The target was the replication termination protein from Bacillus vallismortis.

Target sequence: MKEEKRSSTGFLVKQRAFLKLYMITMTEQERLYGLKLLEVLRSEFKEIGFKPNHTEVYRSLHELLDDGILKQIKVKKEGAKLQEVVLYQFKDYEAAKLYKKQLKVELDRCKKLIEKALSDNF

Starting antibody Fv, numbered sequentially along each chain: VH: QVQLVQSGAEVKKPGASVKVSCKAFGYTFTDSIIHWVRQAPGQGLEWVGWIIVGEGFTKYAQKFQGRVTMTRDTSISTAYMELSRLRSDDTAVYYCARTRIDNPYHPMDVWGQGTMVTVSS VL: DIQMTQSPSSVSASVGDRVTIACRASQDIVNNLNWYQQRPGKAPQLLIYAASNLHSGVPSRFSGSGSGTDFTLTINSLQPEDFATYYCQQSDLEGITFGGGTKLEIK

Here is the predicted structure of the unmutated complex.
């Protein structure tokens, strides 16, 4: 199991790396905010059956903060009723772009692996 | 062409309010952030605040907290800045400026022509 | 608040000269710095974003460099239309701040 797990890890992208990719893209779109991040991410993948858990979502976000890629800012939504909301912004966008570029290479390899398995066995 | 067109000059007495408009042309208004930046006569640029047009998030410079409100009407591609309890040192040209949400460095790449607000008794 | 210190406050130069304008941030802003040109009586215009990227339509005689806390705008071979005031701006949406400006005057 230990050796097989490490070999399996070498062929596929880790869940946290995958979630960070989405968080970076949501930040580019000014959409990484609020307390409902888990529900938003689960909704994103609902049709394909991927349900990220709270721990992995929170860790992914914390790693982006701890690595100095993201920072938080406090904003208000238009309208007198709402108080402050946390919006995430880039601290170092060049690092975020590099992360996405490196992950794309891994994703392309994983795509080829999955396509080969499907073609060869089904 | 992409442009921002602002409302005309205003003359106000101390204690009054002013509402400046900024109409966007030539691009998808909701794909932007609108900043308000002022410049007193002979002085530098001073940021007042911004509104993320799509989500309606706002941020105001600490100096203006409690006196400024930034809104938008997406149906007419127009942003607004309202400044209340005006003082003589609020006399300035008020600019609106756009940043694109697809550029995370947030440069103000389009500016309105400016609106002179004069506060005098 | 991130304070932006711009120097010099003014400079006199001749057409054809090379001019360098400095901007210093009170804390590390990585490369989150933009430069603007403002001609008398006009709105500012974007020159450079992210410290070193030339905005579309800006002449190649303009260049920017730096990261962290120290940034430079360089104008090679000044032209008559370059006599204006230049502002740096750090772009943290928590609170935008501008440098005090550098007025470039004809000698």
């Amino acid at each position: 199991m230990k050796e097989e797990k490490r070999s399996s890890t070498g062929f596929l992208v880790k869940q946290r790396a995958f979630l960070k990719l989405y968080m970076i893209t949501m930040t580019e779109q000014e959409r990484l905010y609020g307390l409902k991040l888990l529900e938003v991410l689960r909704s994103e993948f609902k049709e394909i059956g991927f349900k990220p858990n709270h721990t992995e979502v929170y860790r992914s976000l914390h790693e982006l903060l701890d690595d100095g890629i993201l920072k938080q800012i406090k904003v208000k939504k238009e309208g007198a009723k709402l108080q402050e909301v946390v919006l995430y912004q880039f601290k170092d966008y060049e690092a975020a772009k590099l992360y996405k570029k490196q992950l794309k290479v891994e994703l392309d390899r994983c795509k080829k692996l999955i396509e080969k398995a499907l073609s060869d066995n089904f | 062409q992409v442009q921002l067109v602002q409302s005309g000059a205003e003359v106000k007495k101390p204690g009054a309010s002013v509402k400046v408009s900024c109409k966007a042309f030539g691009y998808t208004f909701t794909d932007s952030i609108i900043h308000w930046v002022r410049q007193a006569p002979g002085q530098g640029l001073e940021w007042v605040g911004w509104i993320i047009v799509g989500e309606g998030f706002t941020k105001y410079a600490q100096k203006f907290q409690g006196r400024v409100t930034m809104t938008r009407d997406t149906s007419i591609s127009t942003a607004y800045m309202e400044l209340s309890r005006l003082r003589s040192d609020d006399t300035a040209v008020y600019y609106c400026a756009r940043t694109r949400i697809d550029n995370p460095y947030h440069p103000m790449d389009v500016w309105g022509q400016g609106t002179m607000v004069t506060v005098s008794s | 608040d991130i304070q932006m210190t711009q120097s010099p406050s003014s400079v006199s130069a001749s057409v054809g000269d090379r001019v360098t304008i400095a901007c210093r941030a009170s804390q590390d802003i990585v490369n989150n710095l933009n430069w603007y040109q403002q001609r008398p009586g006009k709105a500012p215009q974007l020159l450079i974003y992210a410290a070193s990227n030339l905005h579309s339509g800006v002449p190649s005689r303009f260049s920017g460099s730096g990261s962290g806390t120290d940034f430079t705008l360089t104008i090679n071979s000044l032209q008559p239309e370059d006599f204006a005031t230049y502002y740096c701006q750090q772009s943290d949406l928590e609170g935008i701040t501008f440098g005090g400006g550098t007025k470039l005057e004809i000698k």

All structures and outcomes here were computed from predictions of the binding interface, not measured.

The first trial paired heavy-chain E55H and I101V, and predicted affinity improved slightly over the start. E55 had packed against and hydrogen-bonded to target Y33, whereas histidine bonded to the backbone of target E30. Valine kept isoleucine's packing on E30. Removing a negative charge near that glutamate may have helped, though neither mutation was tested alone. Both were carried forward.

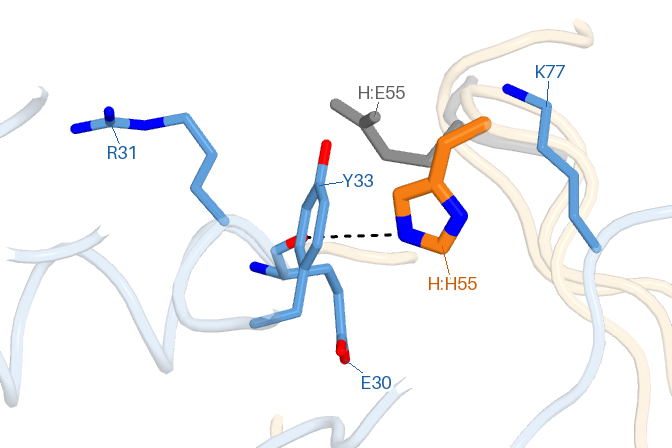
Heavy-chain E55H, with the old side chain in gray, the new one in orange, and target E30, R31, Y33 and K77 in blue. In every panel, a dashed line is a polar contact in that particular model; only those that persist from model to model count as bonds in the text.

With heavy-chain P104G and light-chain E94D, affinity was predicted to stay put. Glycine gave up most of proline's packing on target F90 and Y93, while aspartate still rested on target I73. New contacts around target E30 may have compensated. Neither mutation was kept.

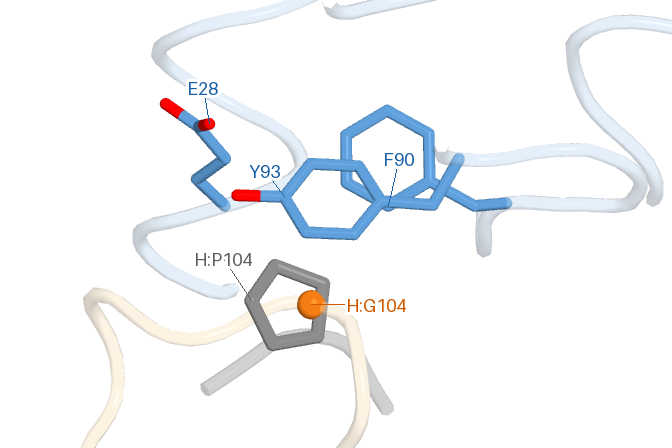
Heavy-chain P104G beside target E28, F90 and Y93.

Following heavy-chain P104F and light-chain L93I, modelled binding was slightly weaker. Phenylalanine retained proline's contacts and also reached target E28, but isoleucine lost leucine's packing on target Q89. Either that loss or the added bulk could have been responsible, and both mutations were dropped.

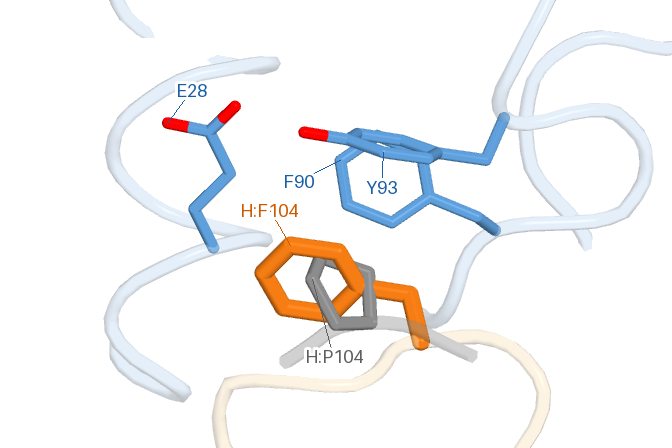
Heavy-chain P104F beside target E28, F90 and Y93.

The binder bearing heavy-chain H55F and light-chain D92W performed like the best design so far in the predictions, and did not replace it. Phenylalanine traded histidine's hydrogen bond for packing on target E30 and R31. Tryptophan lay against target K71 and K91 but gave up the salt bridge to K71. Light-chain E94 formed one instead, perhaps covering the loss.

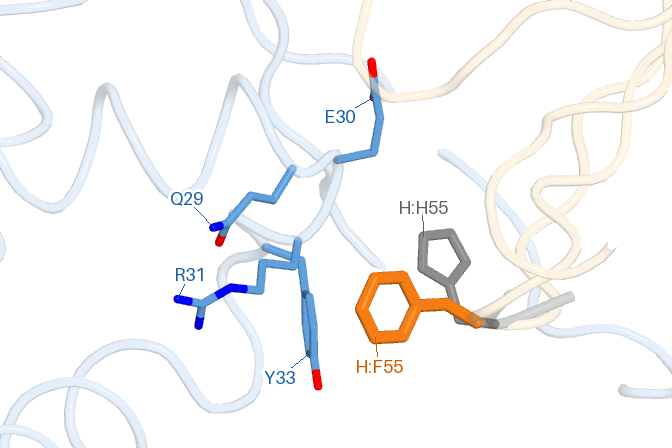
Heavy-chain H55F with target Q29, E30, R31 and Y33.

Heavy-chain H106N and light-chain V30N were expected to weaken binding. H106 had hydrogen-bonded to target Q89, and the shorter asparagine found no stable partner. Light-chain N30 exchanged packing on target D92 for a bond to the target K91 backbone, which its neighbour N32 lost, so the added polarity seemed to gain little. The pair was discarded.

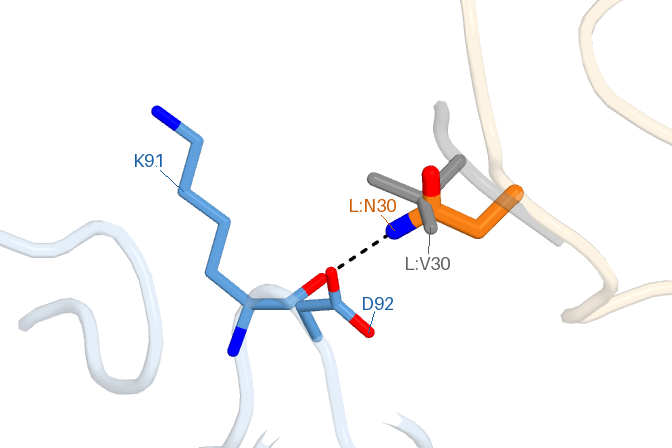
Light-chain V30N near target K91 and D92.

For heavy-chain I33Y with light-chain E94D, the affinity prediction was a slight improvement over the best design so far. Isoleucine had only grazed target E30, while tyrosine packed against it and hydrogen-bonded to both E30 and target Q89. Light-chain position 94 stayed on target I73. The contacts suggested that tyrosine's reach and hydroxyl suited this polar patch, although the trial did not isolate it. Both mutations were kept.

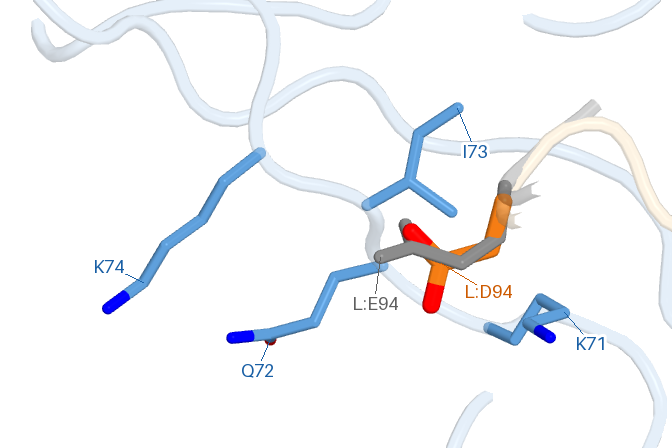
Light-chain E94D alongside target K71, Q72, I73 and K74.

With heavy-chain H55L and light-chain N32Y, predicted affinity held steady. Leucine lost histidine's contacts with target E30, stayed on target Y33 and bonded through its backbone to target K77. The new tyrosine replaced a bond to the target K91 backbone with packing there and a bond to the target Y93 backbone. These trades apparently balanced, and neither was adopted.

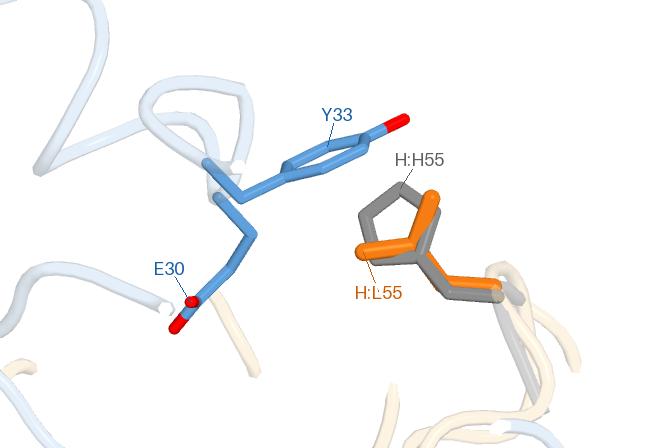
Heavy-chain H55L near target E30 and Y33.

After heavy-chain P104G and light-chain V30I, the antibody was modelled to bind about as strongly as before. Glycine again loosened contact with target F90 and Y93, while the larger isoleucine covered target K91 as well as D92. The best design so far stayed unchanged.

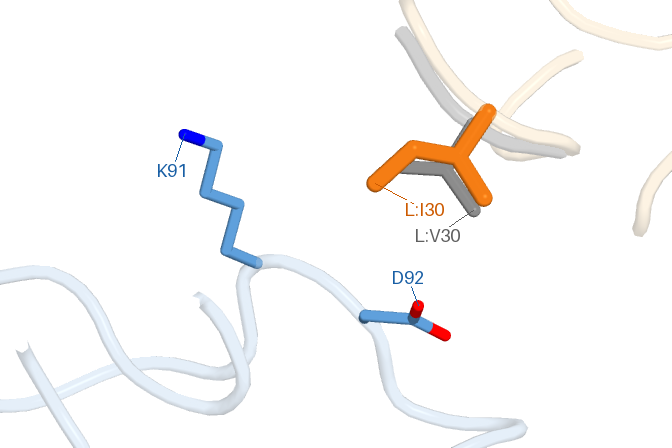
Light-chain V30I near target K91 and D92.

A variant carrying heavy-chain H55R and T58I matched the best design so far in computed binding. Arginine kept histidine's contacts and added hydrogen bonds to target Q29 and K77. Isoleucine, lacking threonine's hydroxyl, lost a side-chain bond to target K76 but preserved the backbone pairing with it. Neither mutation went forward.

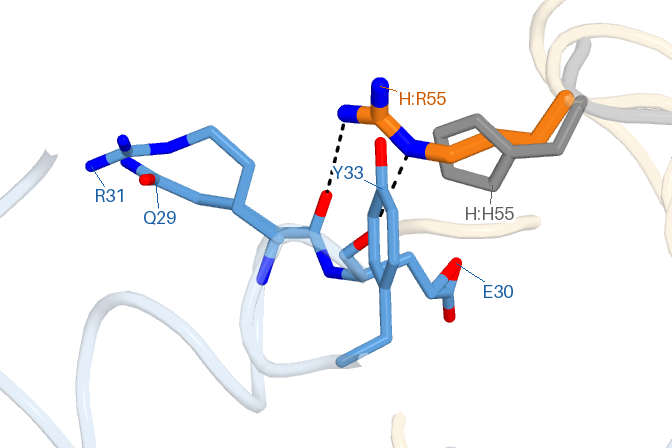
Heavy-chain H55R with target Q29, E30, R31 and Y33.

Heavy-chain P104W and Y105V were predicted to weaken binding. Tryptophan added target E28 to proline's contacts. Valine, however, lost both tyrosine's packing on target Y93 and its hydrogen bond to target E94. A short, nonpolar side chain probably could not serve this stretch of helix, though tryptophan's bulk may also have hurt. Both were set aside.

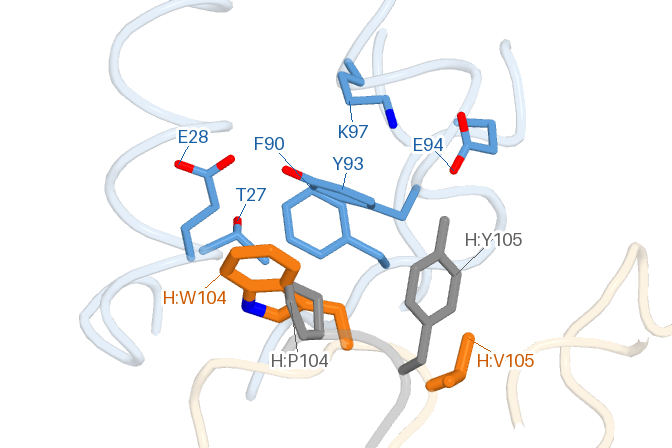
Heavy-chain P104W and Y105V with target E28, F90, Y93, E94 and K97.

For heavy-chain Y33S and P104G, predicted affinity showed no real departure from the best design so far. Serine still hydrogen-bonded to target E30 but lost tyrosine's packing there and its bond to target Q89. Glycine only brushed target F90 and Y93. Fresh packing on target L87 by heavy-chain W50 and I52 may have offset the losses. The pair was not kept.

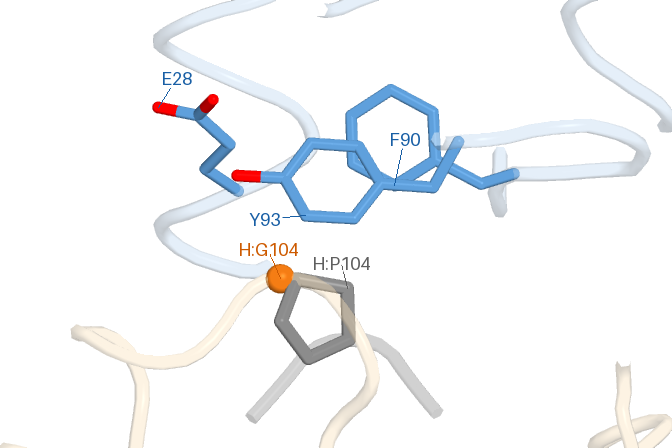
Heavy-chain P104G near target E28, F90 and Y93.

With heavy-chain Y33I and V101I, both returns to starting residues, affinity was expected to stay about level. Position 33 lost its hydrogen bonds to target E30 and Q89, while position 101 still packed on E30. This suggested that the tyrosine's bonds were a modest asset at most. Heavy-chain Y33 and V101 remained in place.

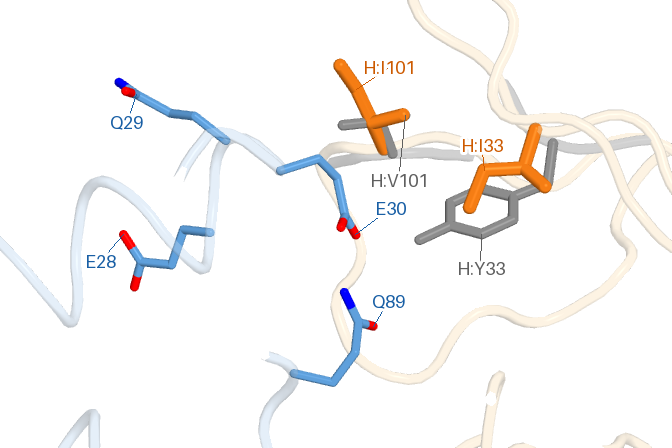
Heavy-chain V101I and Y33I with target E28, Q29, E30 and Q89.

Following heavy-chain F57L and H106K, computed binding was about as strong as before. Leucine held on to target Y33, V75 and K77 but no longer reached V85. Lysine formed a salt bridge with target E30, which histidine had scarcely contacted. A gain and a loss may have cancelled, and the variant was left behind.

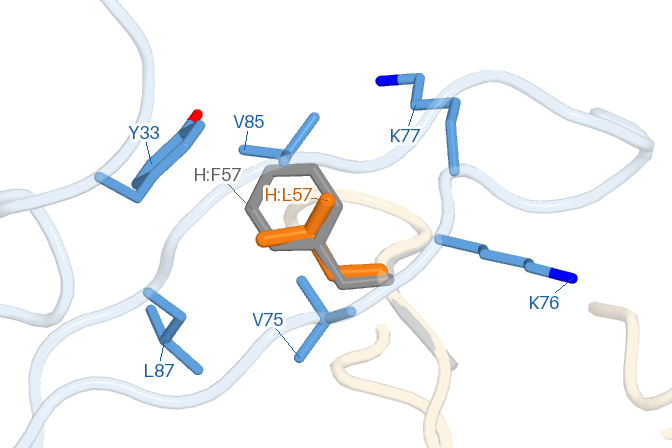
Heavy-chain F57L among target Y33, V75, K77, V85 and L87.

The binder bearing heavy-chain I52L and H106K was predicted to outperform the best design so far. Leucine packed on target E30 where isoleucine had made only glancing contact, and lysine again paired with that glutamate's charge. Heavy-chain F57, intact this time, extended its packing to target L87. The salt bridge was a plausible contributor, but its share could not be separated from leucine's. Both mutations were carried forward.

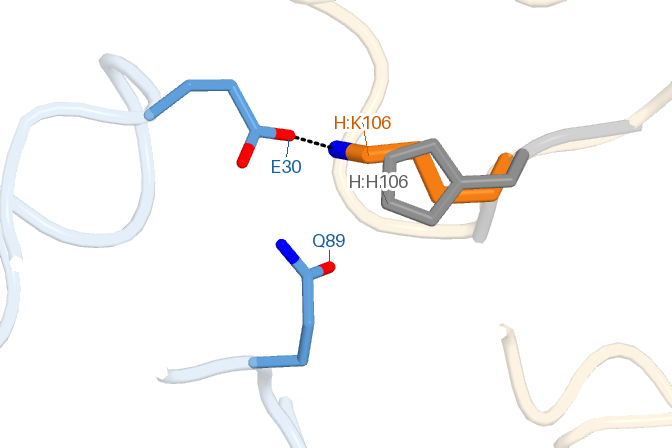
Heavy-chain H106K near target E30 and Q89.

Heavy-chain D102G and P104G, together with light-chain V30I, were expected to improve binding slightly. D102 had lacked a stable partner, whereas G102 made a backbone-to-backbone hydrogen bond with target E28. G104 swapped proline's packing for a backbone bond to target Y93, and light-chain I30 again spanned target K91 and D92. P104G and V30I had been neutral in an earlier design, so the additional glycine may have let the loop settle closer, while removing a negative charge near E28. All three were kept.

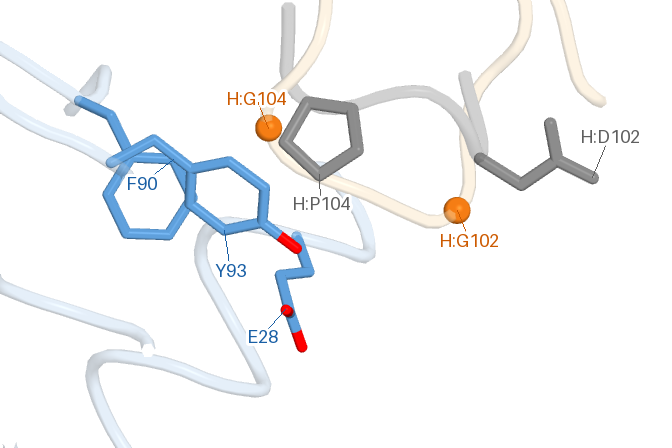
Heavy-chain P104G and D102G with target E28, F90 and Y93.

For heavy-chain G56A and G102D, the prediction was a decline in affinity from the best design so far. Alanine kept the backbone bond to target E78 and added packing, but heavy-chain R72 lost its salt bridge to that residue. Restoring aspartate removed the bond to target E28, and neighbouring heavy-chain N103 and G104 lost their contacts with target Y93. Either site could have explained the decline, and both mutations were dropped.

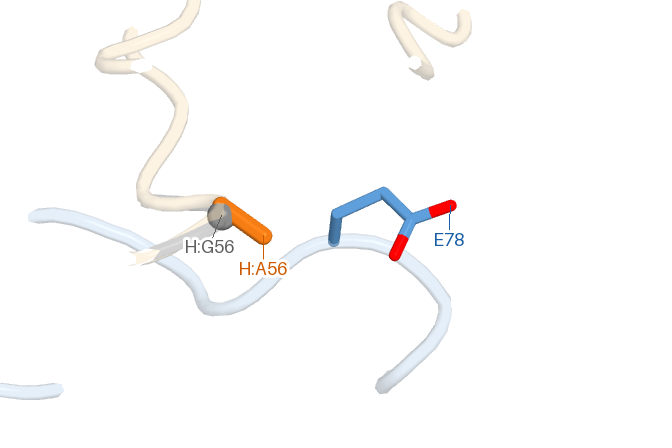
Heavy-chain G56A beside target E78.

With heavy-chain G104P and light-chain I30T, predicted affinity fell. Proline regained its packing on target F90 and Y93 but lost glycine's backbone bond, perhaps because its rigid ring no longer suited the altered loop. The smaller threonine touched target D92 but not K91, and light-chain N32 lost its bond to K91 too. Neither mutation was kept.

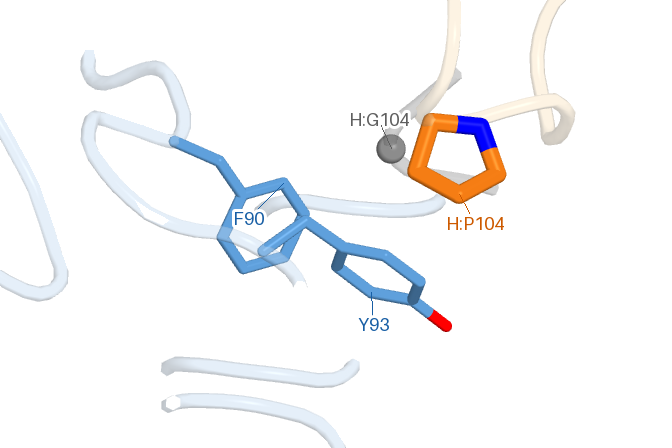
Heavy-chain G104P beside target F90 and Y93.

The best design overall came from the fifteenth trial, and its predicted binding was far better than the start's, with a confidently modelled interface. It carried heavy-chain I33Y, I52L, E55H, I101V, D102G, P104G and H106K, plus light-chain V30I and E94D.

Final sequence: VH: QVQLVQSGAEVKKPGASVKVSCKAFGYTFTDSYIHWVRQAPGQGLEWVGWILVGHGFTKYAQKFQGRVTMTRDTSISTAYMELSRLRSDDTAVYYCARTRVGNGYKPMDVWGQGTMVTVSS VL: DIQMTQSPSSVSASVGDRVTIACRASQDIINNLNWYQQRPGKAPQLLIYAASNLHSGVPSRFSGSGSGTDFTLTINSLQPEDFATYYCQQSDLDGITFGGGTKLEIK

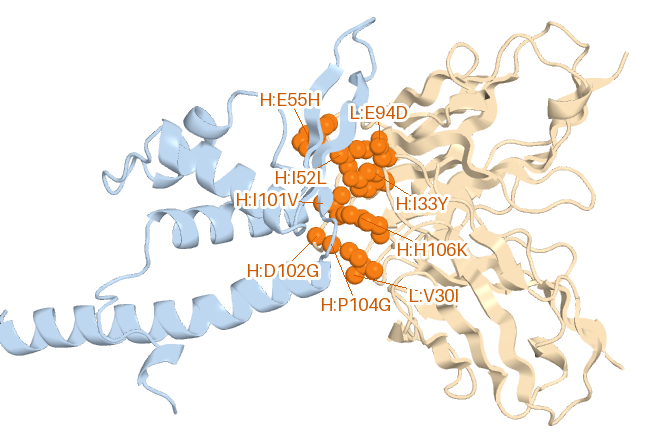
The final complex, with the target in pale blue, the binder in pale orange and side chains that differ from the start as orange spheres.

Against this target, the predictions favored surrounding target E30 with a positive charge at heavy-chain 106, aliphatic packing at 52 and 101 and, less decisively, a hydrogen-bonding side chain at 33. Along the target's strands, they retained aromatic heavy-chain W50 and F57, backbone pairing through heavy-chain G56 and T58, and a salt bridge from heavy-chain R72 to nearby target E78. Heavy-chain 55 tolerated several neutral or positive residues.

At the helix bearing target Y93, E94 and K97, the predictions favored a ring with a hydroxyl, heavy-chain Y105, on a loop with glycines at both 102 and 104. Near target K91 and D92, they leaned toward a hydrophobic residue at light-chain 30. The changes to avoid, each seen only alongside another mutation, were bulky aromatics at heavy-chain 104, short side chains at heavy-chain 105 or 106, small polar residues at light-chain 30, and replacing heavy-chain G56, G102 or G104 once all were in place.